The starting design, a 68-residue minibinder, lay with its first helix along a DUF4376 domain-containing protein from Rhodospirillales. All structures and effects on binding here were computed predictions, not measurements.

Target sequence: MPTITKIAKLTSPLRQIRFEAERRITKGIFVNGSPFRCDEVSSQRVGEIVQAFADELIDEDGVRFATAAGVLMTLTSEAQARLIFDAMRHYRQACLAVSAQLQTDPPTVISDDAHWPVPESVTV

Starting binder: SPKNLDNLSEEEKAQYLAALDLIKFGKALYKKRKKDPDLSEEEKQELKESYGAQIAEEEAEVKKLEAK

This is the structural model for those sequences.
Amino acid sequence: MPTITKIAKLTSPLRQIRFEAERRITKGIFVNGSPFRCDEVSSQRVGEIVQAFADELIDEDGVRFATAAGVLMTLTSEAQARLIFDAMRHYRQACLAVSAQLQTDPPTVISDDAHWPVPESVTV
Amino acid sequence: SPKNLDNLSEEEKAQYLAALDLIKFGKALYKKRKKDPDLSEEEKQELKESYGAQIAEEEAEVKKLEAK
């Protein structure tokens, strides 16, 4: 708990709520059971892959990507990439919506899982 | 780049290989999309900056991993 205590000394409850949302977004969703970050950089990377499939730049060898746990996977279709991308955006938006709601009336325990969306799970 | 990858963990190897693909396809996307005749000059500049920044970030990660 030292990290949470240190943050509480340095930030307002509203900043703590925004930090918690970003922590959960960065922890992310599950792709084939492996954690996959939903931060802005990860979203840009998957969005690029979706566009590369849509532009027919990716051949039958597919495109490699790595999860947060370092599991290497290969996407071979636009549909697979879009499934991941849509789940990432949905989870990120859900976390940000909870953040906005909690900022109107901050709870005593900001990190209580009951406030926050359950991470999605995608199989590709 | 054909660096010695034996110094990388399995997680770092996965990151390295994924970054190589992102660089490859980011460059291919930029080359194709910059040729769109409907782009304004402002939109062309936005493409260059956006794809350039994304590619540079991945190239920096590749260089960091190759230096290990």

The binder's Ala14, Leu17 and Ala18 covered a patch formed by the target's Arg64, Phe65 and Leu72. Binder Asp21 formed a salt bridge with target Arg64 and hydrogen-bonded to its backbone. Farther along, binder Phe25, Ala28 and Leu29 gathered around target Leu57, while Glu58 on the binder's second helix paired with target Arg45. Below, residues belong to the binder unless marked as the target's.

Adding valine in place of Phe25, lysine in place of Arg33 and glutamine in place of Glu58 was predicted to make binding tighter. The smaller Val25 left target Leu57 and Ile58, kept target Val63 and reached target Glu48. Lys33 still hydrogen-bonded to target Gln51, but the salt bridges from positions 33 and 58 disappeared. Meanwhile, Gln54 gained hydrogen bonds to target Gln44 and Glu48. The helices may have settled more comfortably around a smaller side chain, though no edit was tested alone. This mutant became the incumbent.

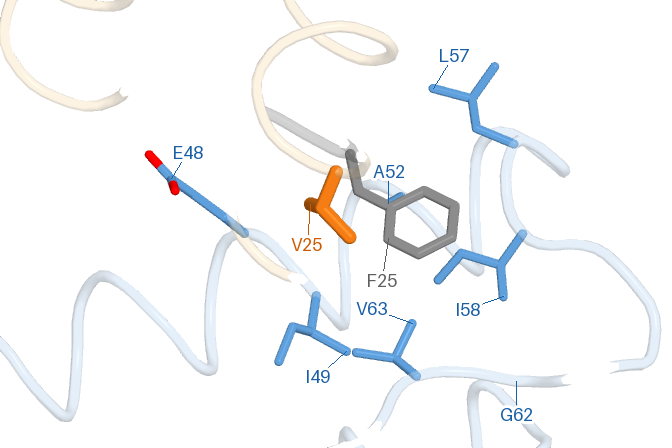
Valine in place of Phe25 near target Glu48, Leu57, Ile58 and Val63, with the old side chain gray, the new one orange and target residues blue. Here and below, any dashes link polar atoms that lie close in one sampled model; only those that persist from model to model count as bonds in the text.

Once arginine was put in place of Glu10, phenylalanine in place of Asp21 and isoleucine in place of Leu29, the modelled interaction was severely undermined. The binder adopted a different pose, with Phe21 against target Glu48, Ile49, Ala52 and Val63, and Arg10 near the like charge of target Arg37. Ile29 retained only target Leu57. A phenyl ring cannot reproduce aspartate's polar bonds to target Arg64, which may have freed the helix to move.

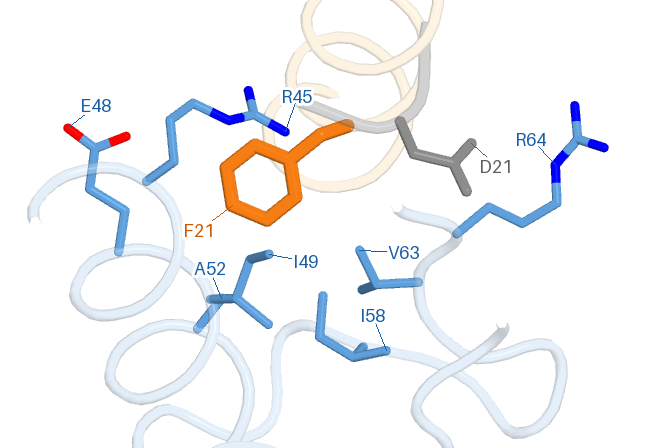
Phenylalanine in place of Asp21, with target Glu48, Ile49, Val63 and Arg64.

The predicted affinity conferred by phenylalanine in place of Ala28, tryptophan in place of Leu29 and asparagine in place of Tyr51 trailed the incumbent's by far. No reliable binding arrangement emerged. Ala28 and Leu29 had both rested against target Leu57, so neighbouring rings could have crowded that spot.

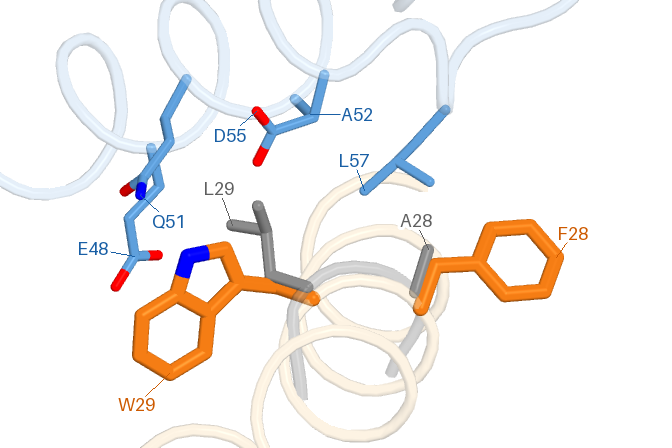
Tryptophan in place of Leu29 and phenylalanine in place of Ala28, overlaid on the earlier pose near target Ala52 and Leu57.

With methionine in place of Gln15, isoleucine in place of both Leu17 and Ala18, and glutamate in place of Leu29, the binder appeared in the model to bind far less tightly. Its placement was uncertain. Isoleucine added branched bulk where Ala18 had met target Phe65, and Glu29 would have brought negative charge close to target Glu48 and Asp55.

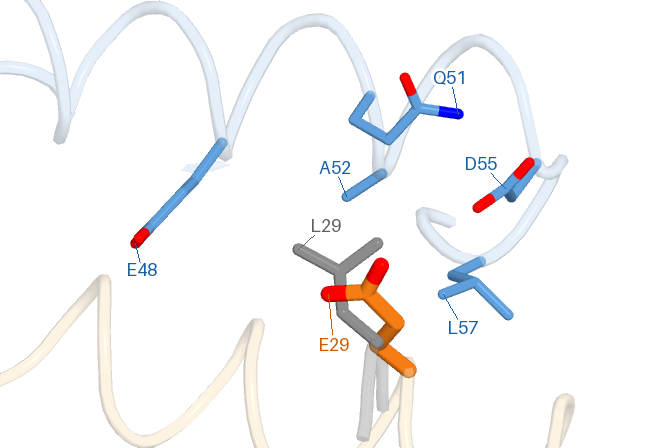
Glutamate in place of Leu29, with target Glu48, Gln51, Asp55 and Leu57.

Adding serine in place of Ala18, tyrosine in place of Leu22, leucine in place of Gly26 and methionine in place of Gln54 was expected to tighten binding. Ser18 stayed against target Phe65 while hydrogen-bonding to target Arg45 and the backbone of target Ala66, a good use of a small hydroxyl group in close quarters. Tyr22 lay along target Arg45 and Glu48. Leu26 reached that same glutamate where glycine had made no lasting contact, and leucine also favors a helix more than glycine does.

Met54 gave up glutamine's hydrogen bonds but leaned on target Gln44, and the unedited Tyr51 gained a hydrogen bond to target Glu48. Credit could not be divided among the edits, and all were carried forward in the new incumbent.

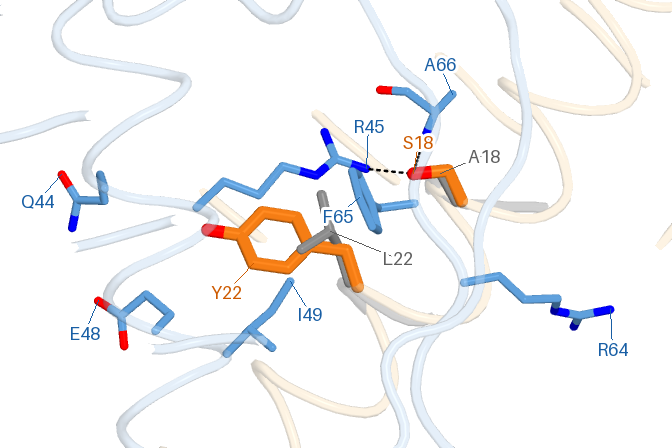
Serine in place of Ala18 and tyrosine in place of Leu22, with target Arg45, Glu48, Phe65 and Ala66.

Once threonine went in place of Ser18, histidine in place of Leu26, valine in place of Leu29 and proline in place of Lys32, the predicted interaction was badly undermined. The model could not place the binder with confidence. Proline may have disrupted the helix where Lys32 had met target Asp55 and Leu57, and threonine's extra methyl group may have fitted poorly beside target Phe65.

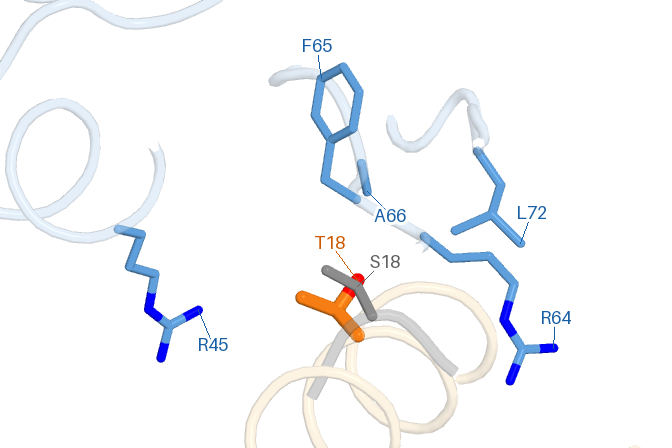
Threonine in place of Ser18, with target Arg45, Phe65 and Ala66.

The computed affinity conferred by methionine in place of Ala14, glutamine in place of Asp21 and lysine in place of Leu29 fell far below the incumbent's. No dependable pose was found. Gln21 lacked the charge that had paired with target Arg64, and Met14 needed more room than alanine beside target Leu72. Any attraction of Lys29 to the nearby target acids evidently did not compensate.

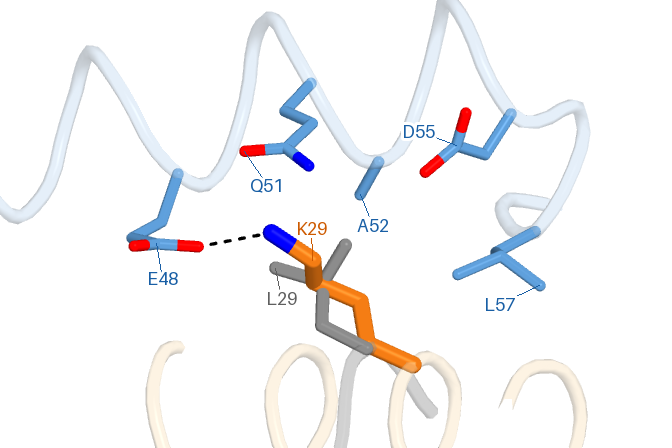
Lysine in place of Leu29, with target Glu48, Asp55 and Leu57.

With leucine in place of Gln15, phenylalanine in place of Tyr22, glutamine in place of Leu29 and glutamate in place of Lys32, the binder was predicted to bind much less tightly. Phe22 kept tyrosine's partners, and Gln29 hydrogen-bonded to target Asp55. However, Glu32 lost lysine's contact with that aspartate, plausibly through repulsion, and Leu17 left target Leu72. These modest changes did not fully explain so large a drop.

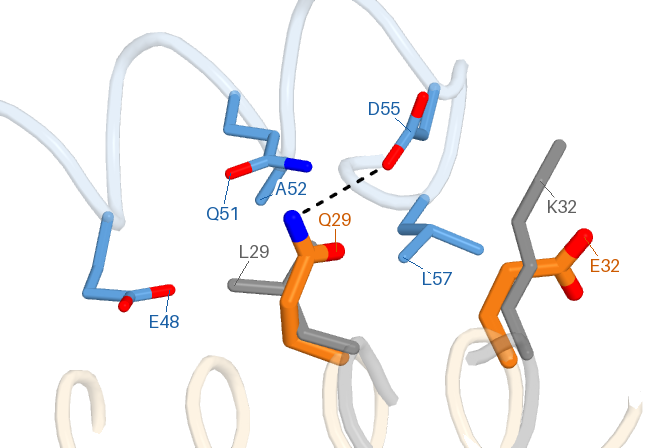
Glutamine in place of Leu29 and glutamate in place of Lys32, with target Gln51, Asp55 and Leu57.

Adding glutamine in place of Ala14 and phenylalanine in place of each of Leu17, Val25 and Leu26 was predicted to weaken binding greatly. The binder shifted, taking Gln14 and Phe17 to target Ala69 and the rings at 25 and 26 to target Thr26. Ser18 lost its hold on target Arg45 and Phe65. Since the starting design had accommodated Phe25, the combined bulk seemed a likelier cause than that ring alone.

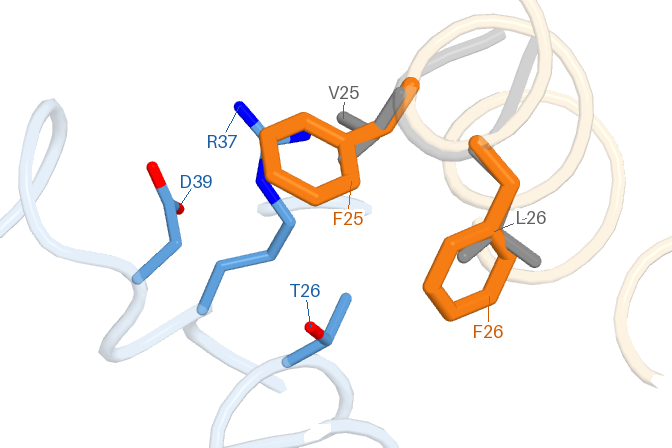
Phenylalanine in place of Val25 and Leu26, with the old binder overlaid on the new pose near target Thr26, Arg37 and Asp39.

Once arginine was set in place of Glu10, isoleucine in place of Leu29 and phenylalanine in place of Tyr51, the computed interaction was weakened. Arg10 gained a hydrogen bond to the backbone of target Gly70, but Ile29 no longer reached target Gln51 or Leu57. Lacking a hydroxyl, Phe51 could not bond to target Glu48, although Tyr22 now did. Leu26 and Met54 also lost contact, suggesting a looser fit in this region.

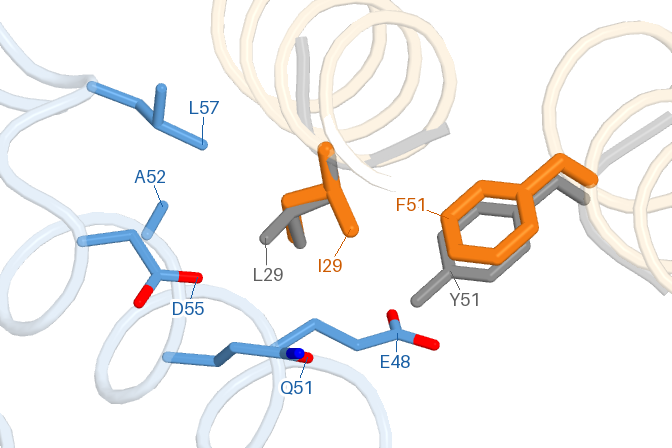
Isoleucine in place of Leu29 and phenylalanine in place of Tyr51, with target Glu48, Gln51 and Leu57.

The expected affinity conferred by glutamate in place of Gln15, isoleucine in place of Leu17 and asparagine in place of Asp21 lagged far behind the incumbent's. Glu15 remained peripheral, and Ile17 kept leucine's partners. Asn21 preserved the hydrogen bond to the backbone of target Arg64 but lost the salt bridge, which suggested that aspartate's charge mattered beyond its shape. Some contacts of Ser18, Leu26 and Tyr51 lapsed too.

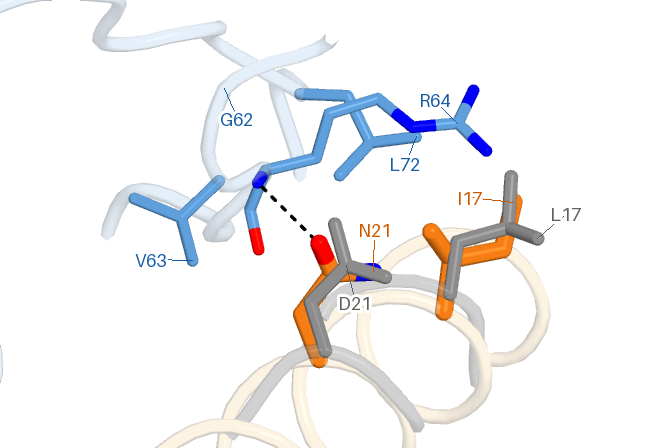
Asparagine in place of Asp21 and isoleucine in place of Leu17, with target Val63, Arg64 and Leu72.

With tyrosine in place of Leu17, glycine in place of Ala28 and asparagine in place of Leu29, the binder appeared in the model to bind about as tightly. Tyr17 still covered target Arg64 and Leu72. Gly28 and Asn29 largely let go of target Leu57, but the asparagine hydrogen-bonded to the side chain and backbone of target Glu48 while staying against target Gln51 and Ala52. Polar bonds may thus have offset lost hydrophobic contact. The incumbent was retained.

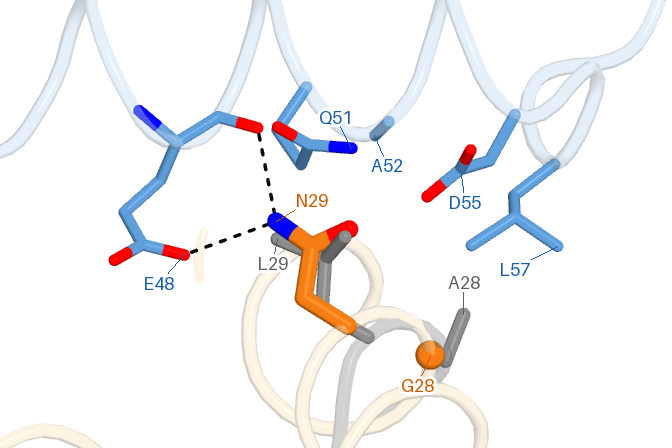
Asparagine in place of Leu29 and glycine in place of Ala28, with target Glu48, Ala52 and Leu57.

Adding phenylalanine in place of Glu11, lysine in place of Ala14 and phenylalanine in place of Leu29 was expected to make binding far weaker. The pose was unresolved. Larger side chains at both ends of the contact surface, facing target Gly70 and Leu72 at one and target Ala52 at the other, could have kept the helix from lying flat.

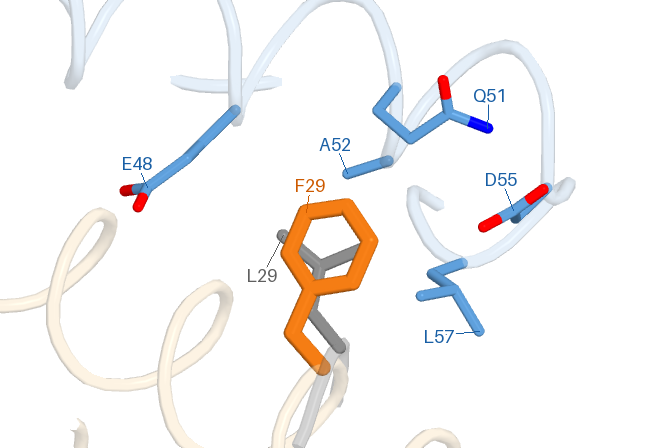
Phenylalanine in place of Leu29, with target Gln51, Ala52 and Leu57.

Once isoleucine stood in place of Val25, methionine in place of Leu29, arginine in place of Lys33 and phenylalanine in place of Tyr51, the modelled interaction was undermined. Met29 kept all of leucine's partners, Ile25 traded target Ile49 for Ile58, and Arg33 gained a salt bridge to target Glu48. Phe51 again forfeited the hydrogen bond to that glutamate, and Leu26 again lost contact. The recurrence hinted that Tyr51's hydroxyl helped, without proving it.

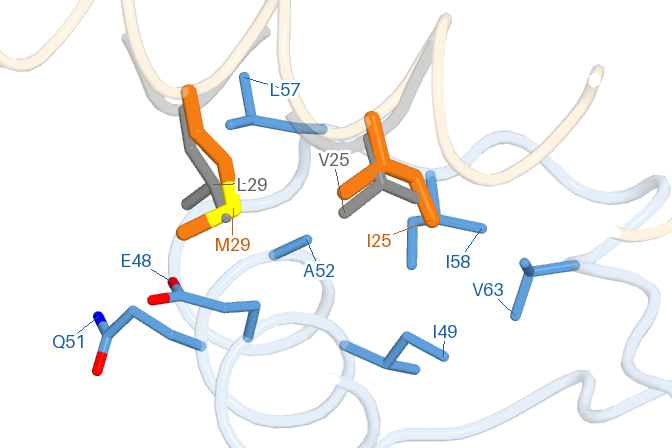
Methionine in place of Leu29 and isoleucine in place of Val25, with target Glu48, Ile49, Leu57 and Ile58.

The predicted affinity conferred by phenylalanine in place of Ser18, glutamine in place of Asp21 and leucine in place of Lys32 fell well short of the incumbent's. No convincing complex emerged. The edits removed serine's hydroxyl and the charges facing target Arg64 and Asp55, and a ring probably had little room against target Phe65.

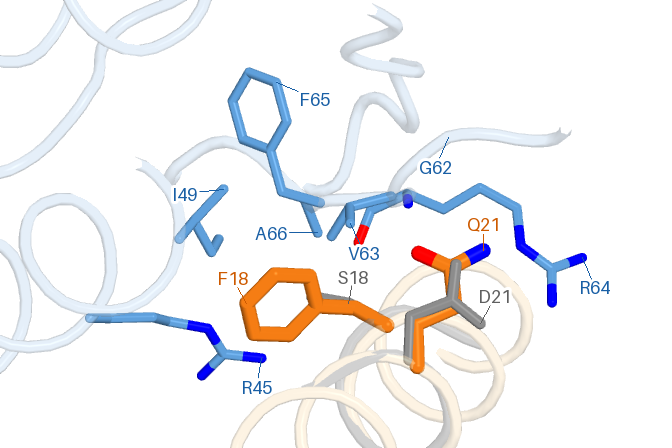
Phenylalanine in place of Ser18 and glutamine in place of Asp21, overlaid on the earlier pose near target Arg45, Arg64 and Phe65.

With leucine in place of Ala14, phenylalanine in place of Tyr22, lysine in place of Leu26 and glutamate in place of Ala28, the binder was computed to bind far less tightly. It found no well-defined position. The alanines had sat against target Leu72 and Leu57, hydrophobic spots where extra bulk, or a charge at 28, may have been hard to accommodate.

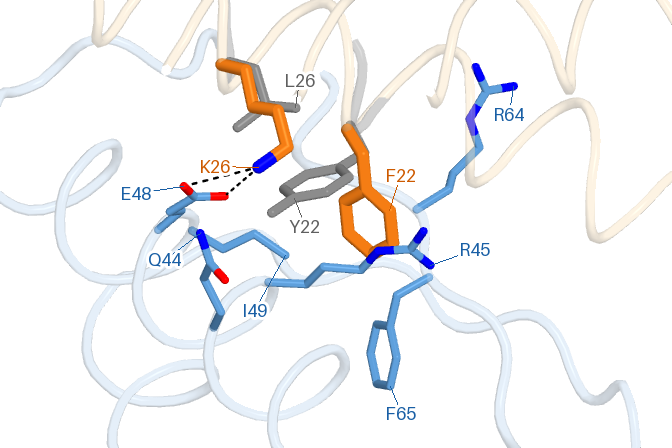
Phenylalanine in place of Tyr22 and lysine in place of Leu26, with target Gln44, Arg45 and Glu48.

Adding tyrosine in place of Asp21, glutamate in place of Tyr22, alanine in place of Val25 and proline in place of Lys32 was predicted to weaken binding sharply. No pose could be trusted. The charge facing target Arg64 was gone, Glu22 risked repulsion from target Glu48, Ala25 offered less surface to target Ile49 and Val63, and proline threatened the helix.

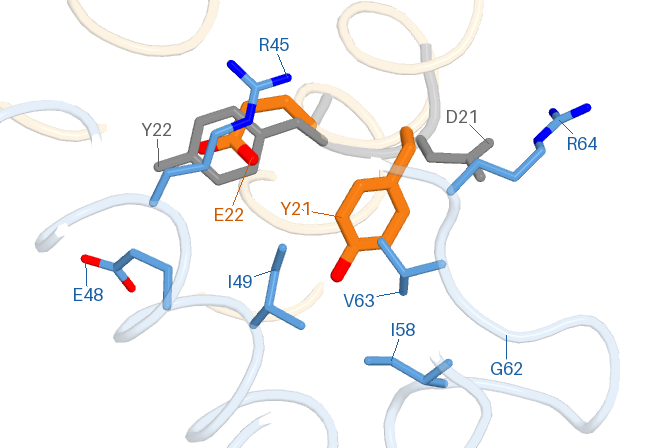
Tyrosine in place of Asp21 and glutamate in place of Tyr22, overlaid on the earlier pose near target Arg45, Glu48 and Arg64.

Once proline was put in place of Ser18, phenylalanine in place of Leu26, tyrosine in place of Leu29 and glutamate in place of Tyr51, the predicted interaction was greatly undermined. Pro18 touched target Arg64, Phe65 and Leu72 but made none of serine's hydrogen bonds. Phe26 and Glu51 disengaged, and Tyr29 held only target Leu57, so all three positions abandoned target Glu48. A new salt bridge from Lys24 to target Asp59 apparently could not make up for this.

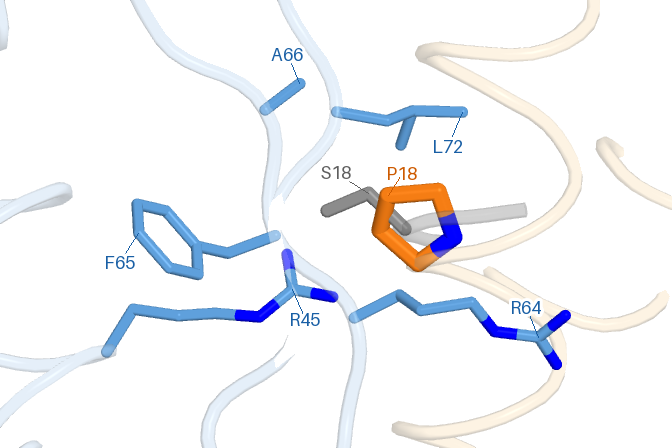
Proline in place of Ser18, with target Arg45, Arg64, Phe65 and Leu72.

The modelled affinity conferred by aspartate in place of Leu17, tyrosine in place of Leu26 and phenylalanine in place of Leu29 was far below the incumbent's. The binder's position was again uncertain. Asp17 put a charge where leucine had covered target Leu72, and the rings may have crowded the target helix around its Glu48.

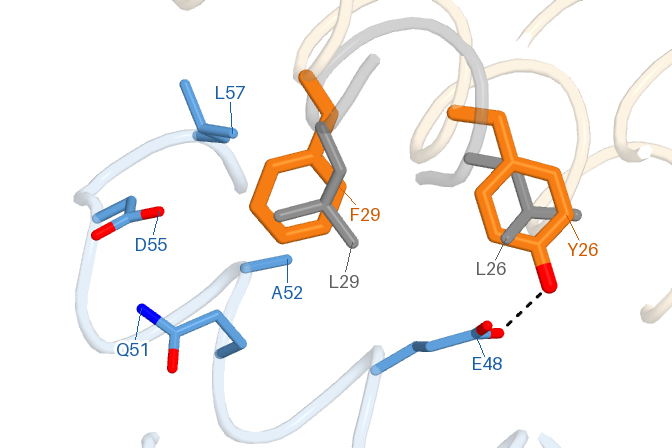
Phenylalanine in place of Leu29 and tyrosine in place of Leu26, with target Glu48, Ala52 and Leu57.

The best design overall was the fifth mutant, which had a confidently modelled interface and was predicted to bind more tightly than the start. It carried Ser18, Tyr22, Val25, Leu26, Lys33, Met54 and Gln58.

Final binder: SPKNLDNLSEEEKAQYLSALDYIKVLKALYKKKKKDPDLSEEEKQELKESYGAMIAEQEAEVKKLEAK

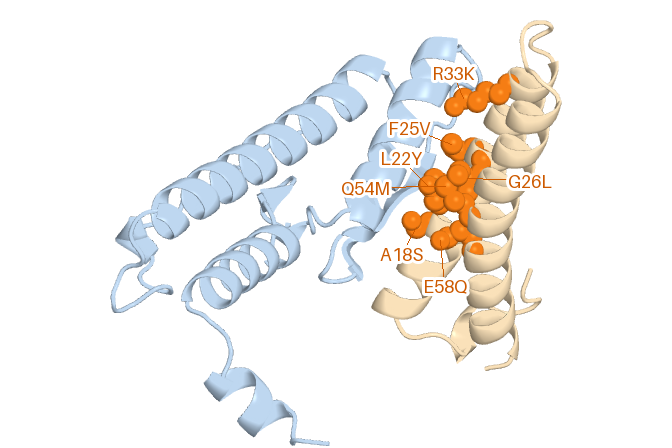
The final complex, with the target pale blue, the binder pale orange and side chains that differ from the start as orange spheres.

Because edits always came in groups, the preferences at single positions remained inferences. The predictions favored a helix held centrally by aspartate at 21, paired with target Arg64, and a small hydrogen-bonding serine at 18, beside target Arg45, Phe65 and Ala66. Around these they favored alanine at 14, leucine or possibly tyrosine at 17 over target Leu72, and a compact valine at 25 against target Ile49 and Val63. Target Glu48 was best served by Tyr22, Leu26 and the hydroxyl of Tyr51, with lysine at 32 near target Asp55. Position 29 suited leucine, or asparagine in one combination. The predictions went against mutants that removed the charge at 21, enlarged 14, 18 or 28, put rings at 26 or 29, or introduced proline into the binding helix.